The target was a DUF1934 domain-containing protein from Bacillaceae, and the sequence used may represent one domain of it. Its binding site consisted mostly of β-strands, with exposed backbone edges, hydrophobic side chains and a neighboring loop.

Target sequence: MELIVFGRYFQKENASYLQYEEVLEEVGAVRTIVKVSEGEMLILRSGAIKMRLPFQLQQKLTGSYEMPFGVFETATLARKMEFVPSQEHGHAVGQIEIVYDFEMQGSHAGTYHLQIHFQPDHM

Starting design, a 66-residue minibinder: MKIIIKSGPPQSPEEIRELVRQEAKDILKNLTGEQREKLQAYAAENHPEMTLQEVIEYFIMKYLQI

A model of the two together, with the target as the first chain:
């Protein structure tokens, strides 16, 4: 699946943040924050969907997915994590890549590949 | 800031749908009484055309679109 959204990228206190909003059909507005720090990544979603997905290489970490009918425990095991920030003509550009195994309530739900590219609006 | 997100499992779409269906079935069977009551209320109000399992599948699929 491919999605194009518009948001913000900034750095604060040894971490990099990517923030964006989307409206999911039949669900509603969701705000996403991707936090990247030393050896760690964190995906937080809030609004119509609430989730917390932590990532560290080769470590199975517990997270959560809150649905209207209950909070479900997740587990994420990152097989690959890459953050490549850069600049083009003085503007921030870069990419985030995560390949991870995902479990929900103790059951394996698959292996996922997430790629995020960020660039100035006019490029 | 323009942000381009590409996400998806390395498995085929059919394999993913079957995994999601089975996971939703397992979740539904293991709900607490309170969770089941909340699911029933939510489904009746918001998705009256869906079975309880389909509502769970729907939310799992929304997560997977990351």
């Amino acid at each position: 699946m491919e999605l194009i959204v518009f948001g913000r990228y900034f750095q604060k206190e040894n971490a990099s943040y990517l923030q964006y909003e989307e409206v999911l059909e039949e669900v509603g507005a969701v705000r996403t924050i991707v936090k990247v720090s030393e050896g760690e990544m964190l995906i937080l979603r809030s609004g119509a969907i609430k989730m917390r997905l932590p990532f560290q290489l080769q470590q199975k970490l517990t997270g959560s997915y809150e649905m209207p009918f209950g909070v479900f425990e997740t587990a994420t095991l990152a097989r690959k994590m890459e953050f490549v920030p850069s600049q083009e003509h003085g503007h921030a550009v870069g990419q985030i890549e995560i390949v991870y195994d995902f479990e929900m309530q103790g059951s394996h739900a698959g292996t996922y590949h997430l790629q995020i590219h960020f660039q100035p609006d006019h490029m | 800031m323009k942000i381009i997100i590409k996400s998806g499992p390395p498995q085929s779409p059919e394999e993913i749908r079957e995994l999601v269906r089975q996971e939703a079935k397992d979740i539904l069977k293991n709900l607490t009484g309170e969770q089941r009551e909340k699911l029933q209320a939510y489904a009746a109000e918001n998705h009256p055309e869906m079975t309880l399992q389909e509502v769970i599948e729907y939310f799992i699929m929304k997560y997977l679109q990351i």

The binder's N-terminal strand lay between two target strands, pairing with Met1 to Gly7 on one side and His113 to Gln119 on the other. Its three helices covered the target's Pro68, Phe69 and Phe72 and the surface nearby. All structures described here were computed, and every gain, loss or neutral effect is likewise an estimate rather than a measurement.

## Variant 1: Ile5Thr/Lys38Met/Tyr63Met

Ile5Thr/Lys38Met/Tyr63Met was predicted to be harmless but no improvement on the start. Binder Thr5 kept its backbone pairing and its contact with target Ile116, while losing side-chain contact with target Leu3 and Tyr20. Binder Met38 still touched target Phe69, and Met63 exchanged target Met51 and Leu53 for Met104. As with any neutral variant, the mutations were not carried forward.

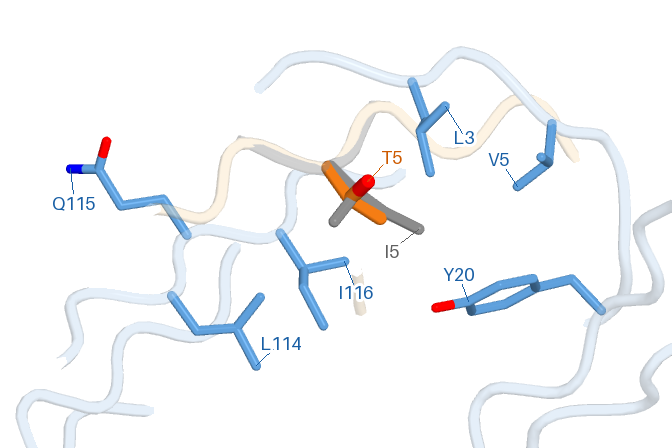
Ile5Thr, with the old side chain in gray, the new one in orange and target residues, including Leu3, Tyr20 and Ile116, in blue. Dashes in these pictures mark polar contacts in a single prediction; only those that persist from model to model count as bonds in the text.

## Variant 2: Tyr63Leu

Tyr63Leu left computed binding about where it was. From the third helix, leucine reached target Met51, Tyr65 and Phe102 as tyrosine had, but missed Leu53, and binder Lys62 lost its hold on target Glu25 and Val27. The aromatic ring appeared dispensable.

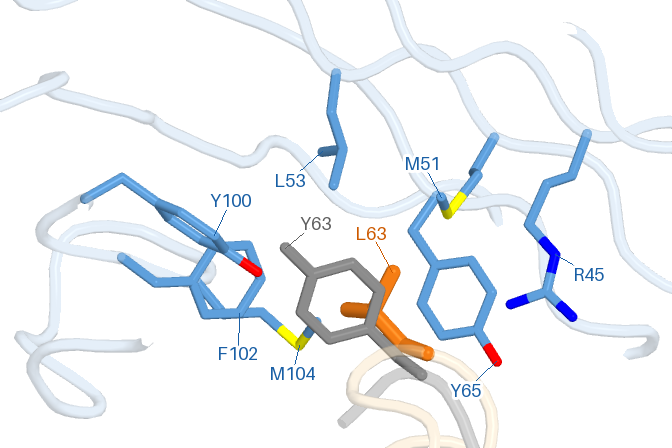
Tyr63Leu among target Met51, Leu53, Tyr65 and Phe102.

## Variant 3: Lys2Leu/Lys6Met/Leu64Asp

Lys2Leu/Lys6Met/Leu64Asp came out level with the start in the prediction. Both strand positions kept their backbone hydrogen bonds, to target Gln119 and Gln115 respectively, which may explain why the lysines could be replaced. Binder Asp64 stayed against target Tyr112 and added a hydrogen bond to it, without a net benefit to the variant.

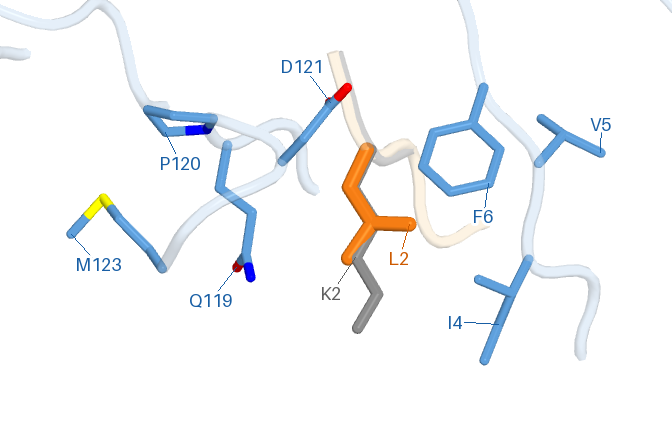
Lys2Leu beside target Ile4, Phe6, Gln119 and Asp121.

## Variant 4: Leu31Ile

Leu31Ile was predicted to be tolerated, with no gain. Either isomer rested against target Phe72 from this binder loop, suggesting that the contact was insensitive to where the side chain branched.

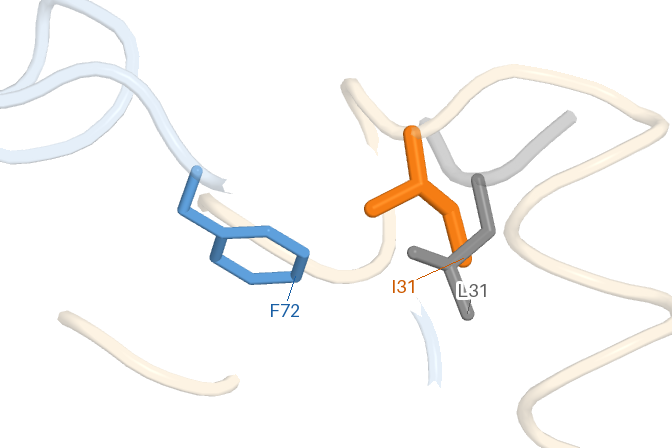
Leu31Ile next to target Phe72.

## Variant 5: Glu23Arg/Tyr42Lys/Tyr63Met

With Glu23Arg/Tyr42Lys/Tyr63Met, expected affinity was essentially unchanged. Binder Arg23 added a hydrogen bond to the backbone of target His108, Lys42 preserved the contact with target Pro68, and Met63 traded target Leu53 for Met104. Contacts elsewhere shifted in both directions, including the loss of binder Leu31 from target Phe72, so gains and losses may have cancelled.

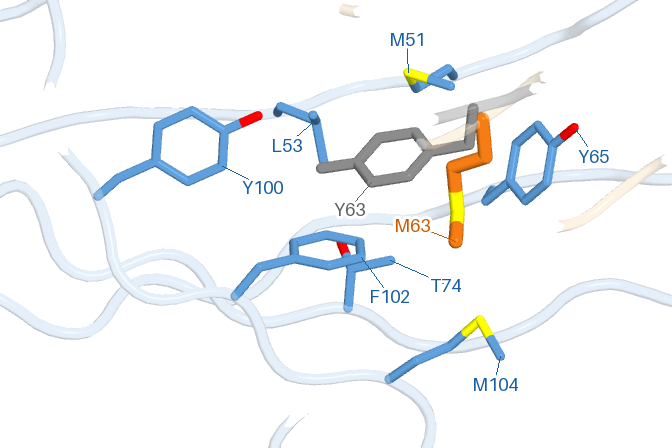
Tyr63Met with target Met51, Tyr65, Phe102 and Met104.

## Variant 6: Lys38Tyr

Lys38Tyr was predicted to be neither helpful nor harmful. On the second helix, lysine had touched only target Phe69, whereas tyrosine also covered Pro68. Broader coverage of this loop was not enough to displace the starting design.

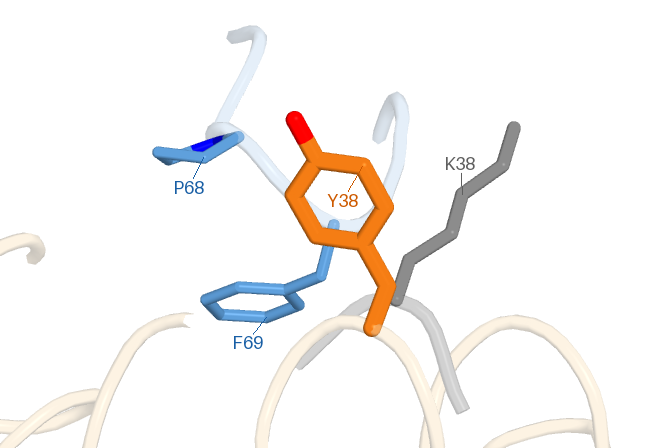
Lys38Tyr against target Pro68 and Phe69.

## Variant 7: Ile4Leu

Computed binding held steady with Ile4Leu. The new leucine retained the backbone pairing with target His117 and the contact with the target's own Ile4, but no longer reached target Glu2. Strands generally favor β-branched residues, yet this position did not seem to need one.

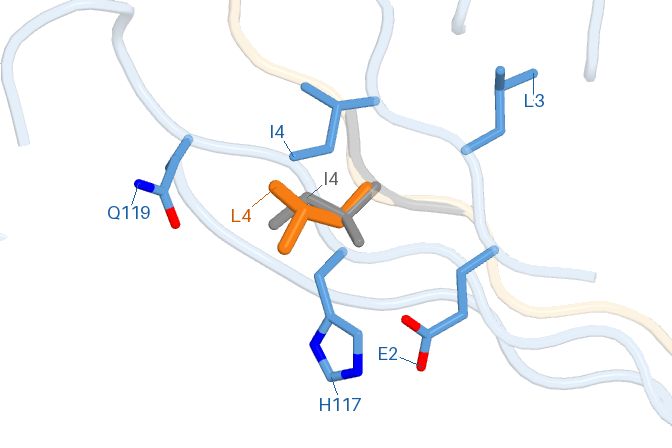
Binder mutation Ile4Leu near target Glu2, Ile4 and His117.

## Variant 8: Ile4Trp/Gln65Val

Ile4Trp/Gln65Val came out neither ahead nor behind in the prediction. Tryptophan kept the isoleucine's contacts and also lay against target His117, while binder position 65 switched from target Met1 to Tyr112. There was apparently room for a large ring on the strand, though the pair brought no advantage.

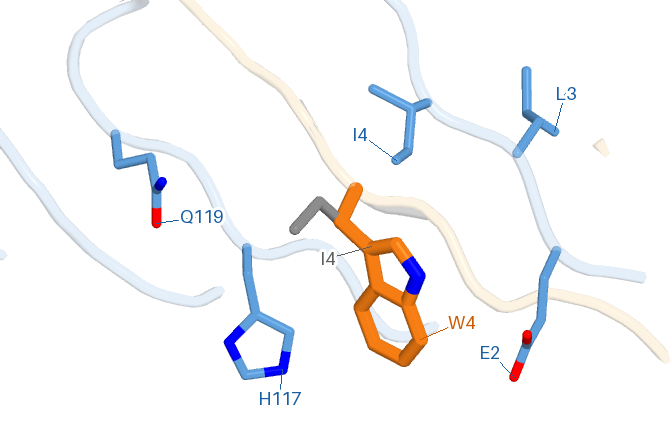
Binder mutation Ile4Trp alongside target Glu2, Ile4 and His117.

## Variant 9: Lys6Glu

The charge reversal Lys6Glu was predicted to be tolerated, leaving the start as the best design so far. It placed a negative charge close to target Glu2, which would normally be unfavorable. The backbone bond with target Gln115 persisted and probably mattered more than the charge.

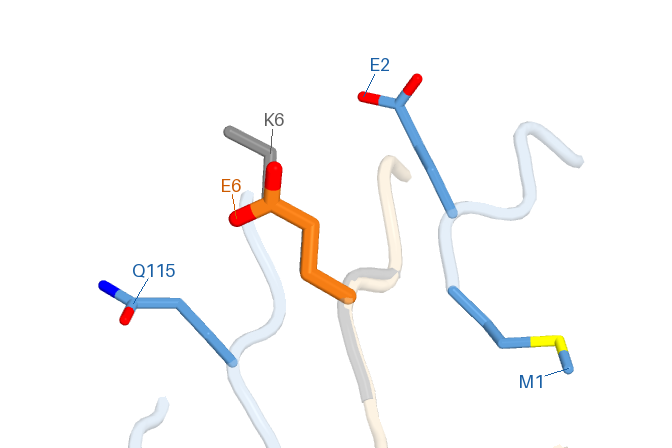
Lys6Glu near target Glu2 and Gln115.

## Variant 10: Tyr63Gly

Computed binding went up sharply with Tyr63Gly, which became the best design so far. Glycine gave up the tyrosine's contacts with target Met51, Leu53, Tyr65 and Phe102, and its backbone formed a hydrogen bond to target Arg45. Binder Phe59 also reached target Val27, and binder His47 met target Glu26.

Since leucine and the methionine-containing variants had been neutral, the benefit plausibly came from removing the bulk altogether, which may have let the third helix settle more comfortably on the target. A well-contacted side chain is not necessarily a useful one.

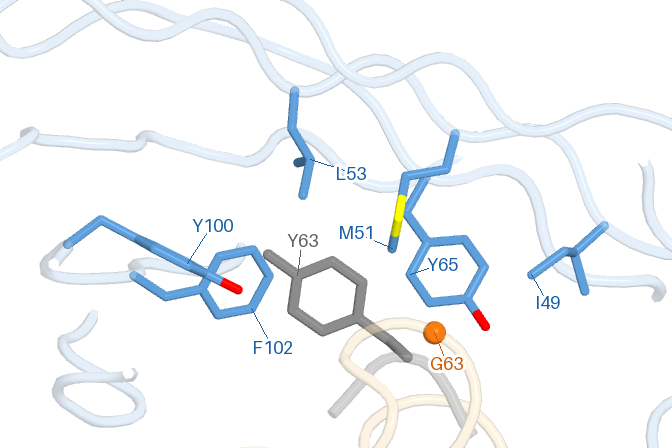
Tyr63Gly with target Met51, Leu53, Tyr65 and Phe102.

## Variant 11: Pro10Glu

Added to the Gly63 design, Pro10Glu was expected to enhance affinity greatly and was carried forward. In the loop just after the binder's strand, proline had leaned on target Thr111 and Tyr112. Glutamate formed a backbone-to-backbone hydrogen bond with Thr111, and neighboring binder Gln11 came into contact with target Gly110 and Thr111. Proline has no amide hydrogen and restricts the backbone, so replacing it probably allowed the strand pairing to extend.

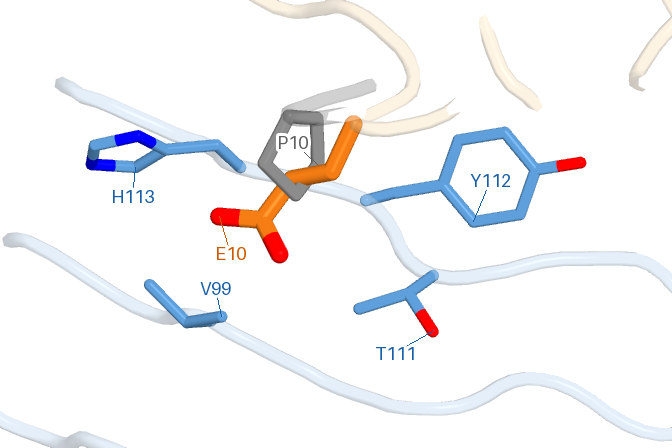
Pro10Glu beside target Thr111, Tyr112 and His113.

## Variant 12: Ile16Leu/Ile66Tyr

Ile16Leu/Ile66Tyr came out behind the best design so far in the prediction and was dropped. Binder Leu16 touched target Tyr112 as isoleucine had. The terminal residue, however, left Tyr112 for target Met1, Leu3 and Glu22, with its backbone hydrogen bonding to target Tyr20 and Arg45. These added contacts do not explain the decline, and neither mutation was tested alone.

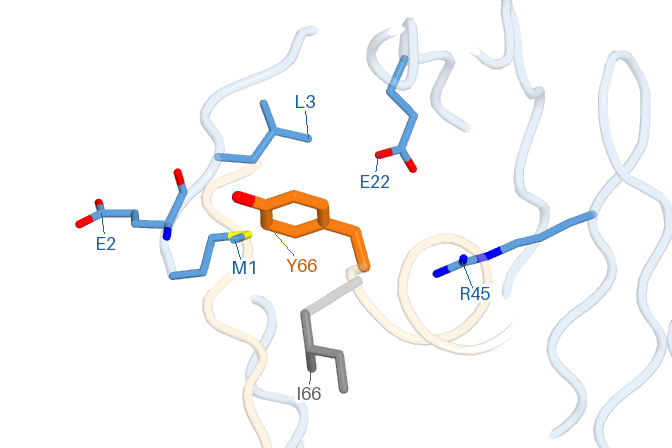
Ile66Tyr, with the old binder laid onto the new pose, near target Met1, Leu3, Glu22 and Arg45.

## Variant 13: Glu23Leu/Phe59Leu

Glu23Leu/Phe59Leu was predicted to be advantageous, and both mutations were kept. Binder Leu23 lost the glutamate's hydrogen bond to target Ser107 but remained against Met104, a nonpolar partner that may suit leucine better. Binder Leu59 no longer reached target Val27 or Ile49, yet held on to Met67, Pro68 and Phe69 and kept its backbone bond to Tyr65. Binder Leu31 also gained contact with target Phe69. Either mutation, or both, could account for the improvement.

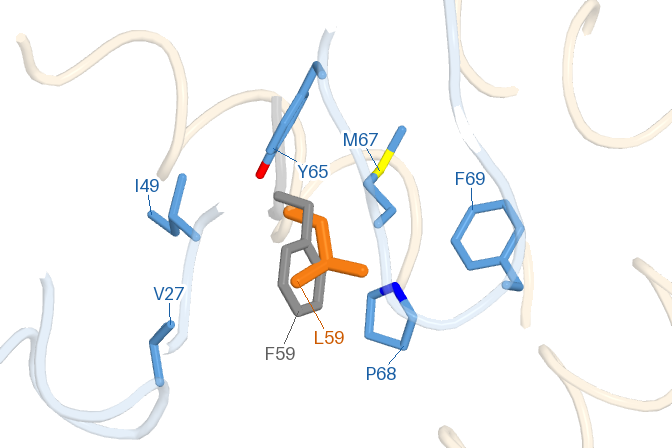
Phe59Leu among target Val27, Ile49, Met67, Pro68 and Phe69.

## Variant 14: Lys6Arg/Glu10Ile/Ile56Val

Lys6Arg/Glu10Ile/Ile56Val made no appreciable difference to computed binding and was not retained. Binder Arg6 formed a salt bridge with target Glu2, and Val56 maintained the contact with target Phe69. Taken with Lys6Glu, this suggested that charge at position 6 counted for little. Binder Ile10 preserved the backbone bond with target Thr111, supporting the idea that the earlier gain came from removing proline more than from adding glutamate.

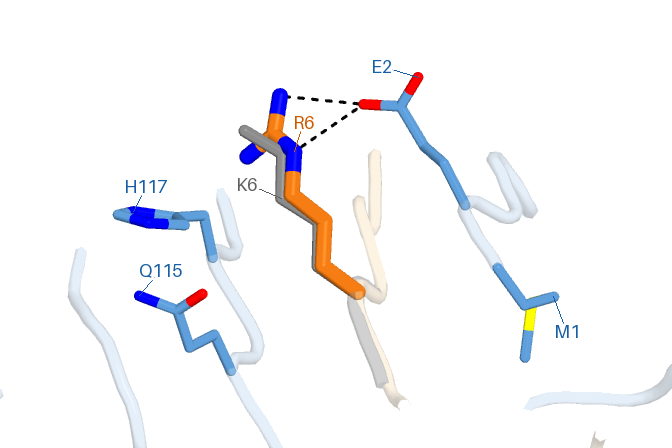
Lys6Arg next to target Glu2 and Gln115.

## Variant 15: Asp26Lys/Lys62Leu/Ile66Arg

Asp26Lys/Lys62Leu/Ile66Arg came out ahead in the prediction and became the best design so far. In the preceding best, neither binder Asp26 nor Ile66 had a consistent target partner. Lys26 now hydrogen bonded to target Ser107 and the backbone of Gln105. Arg66 formed a salt bridge with target Glu22, lay along Leu24, Arg45 and Ile49, and made a backbone bond to Arg45 as binder Gly63 lost its own.

Binder Leu62 extended the lysine's contact with target Val27 to Leu24 and Ile49, a nonpolar patch well matched to leucine. Each change was chemically plausible, but their contributions could not be separated.

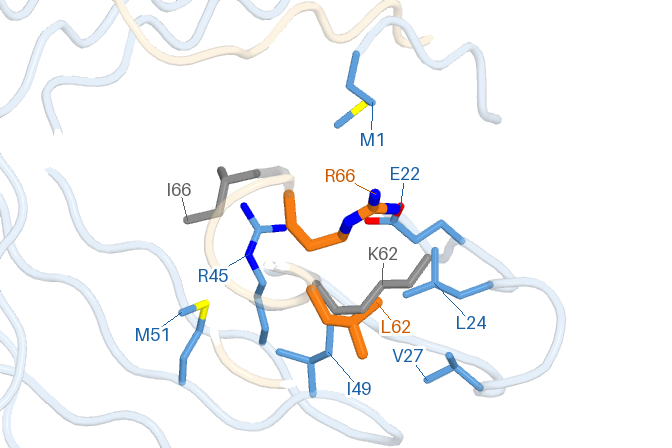
Ile66Arg and Lys62Leu with target Glu22, Leu24, Val27, Arg45 and Ile49.

## Variant 16: Ile3Leu/Leu23Tyr/Tyr58Ala

Computed binding went down with Ile3Leu/Leu23Tyr/Tyr58Ala, and the set was discarded. Binder Leu3 kept its backbone pairing but shifted from target Leu18 toward Ile116 and Phe118. Binder Tyr23 added target Gln105 to its Met104 contact, while Ala58 removed only a glancing contact with target Val27. Binder Leu31 also came away from target Phe72. A poorer fit of the strand or helices is possible, but the contacts did not single out a cause.

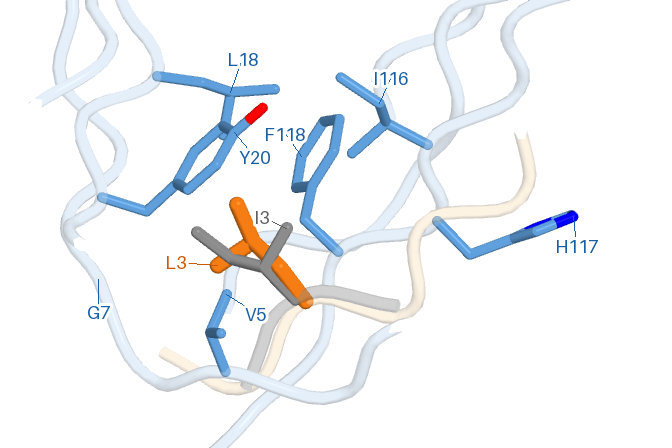
Ile3Leu among target Val5, Leu18, Tyr20, Ile116 and Phe118.

## The overall best design

Variant 15 was the best overall and came out far ahead of the start in the prediction, with a confidently modelled interface. It carried Pro10Glu/Glu23Leu/Asp26Lys/Phe59Leu/Lys62Leu/Tyr63Gly/Ile66Arg.

Final sequence: MKIIIKSGPEQSPEEIRELVRQLAKKILKNLTGEQREKLQAYAAENHPEMTLQEVIEYLIMLGLQR

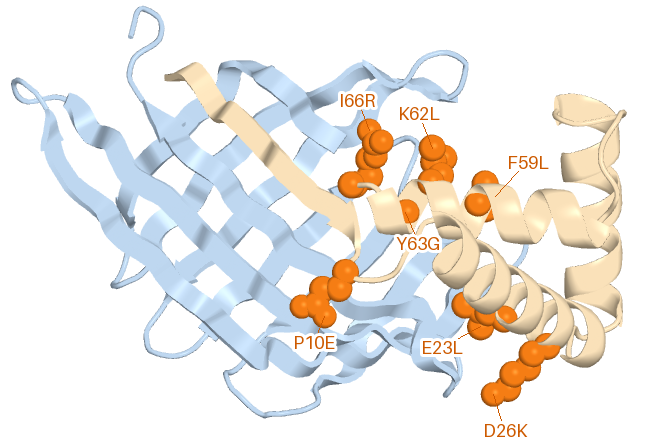
The final complex, with the target in pale blue, the binder in pale orange and side chains that differ from the start as orange spheres.

## What this target wants from a binder

The predictions favored a binder strand paired along both edges, with binder Ile3 and Ile5 facing the hydrophobic surface around target Tyr20. Binder positions 2, 4 and 6 accepted varied side chains without benefit. The clearest preferences, each shown by a single mutation, were glycine at binder position 63 and a residue at position 10 whose backbone could pair with target Thr111, as both glutamate and isoleucine did.

Across the helices, the favored design placed nonpolar binder residues 27, 31, 39, 56 and 59 around target Phe69 and Phe72. With support only from combined mutations, the predictions also favored binder leucines at 23, 59 and 62, lysine at 26 near target Gln105 and Ser107, and arginine at 66 near target Glu22.

They argued against proline at binder position 10 and a bulky side chain at 63. Ile16Leu/Ile66Tyr and Ile3Leu/Leu23Tyr/Tyr58Ala were predicted to be damaging as sets, although individual members might be harmless. An extra contact or salt bridge was not, by itself, a reliable sign of better computed binding.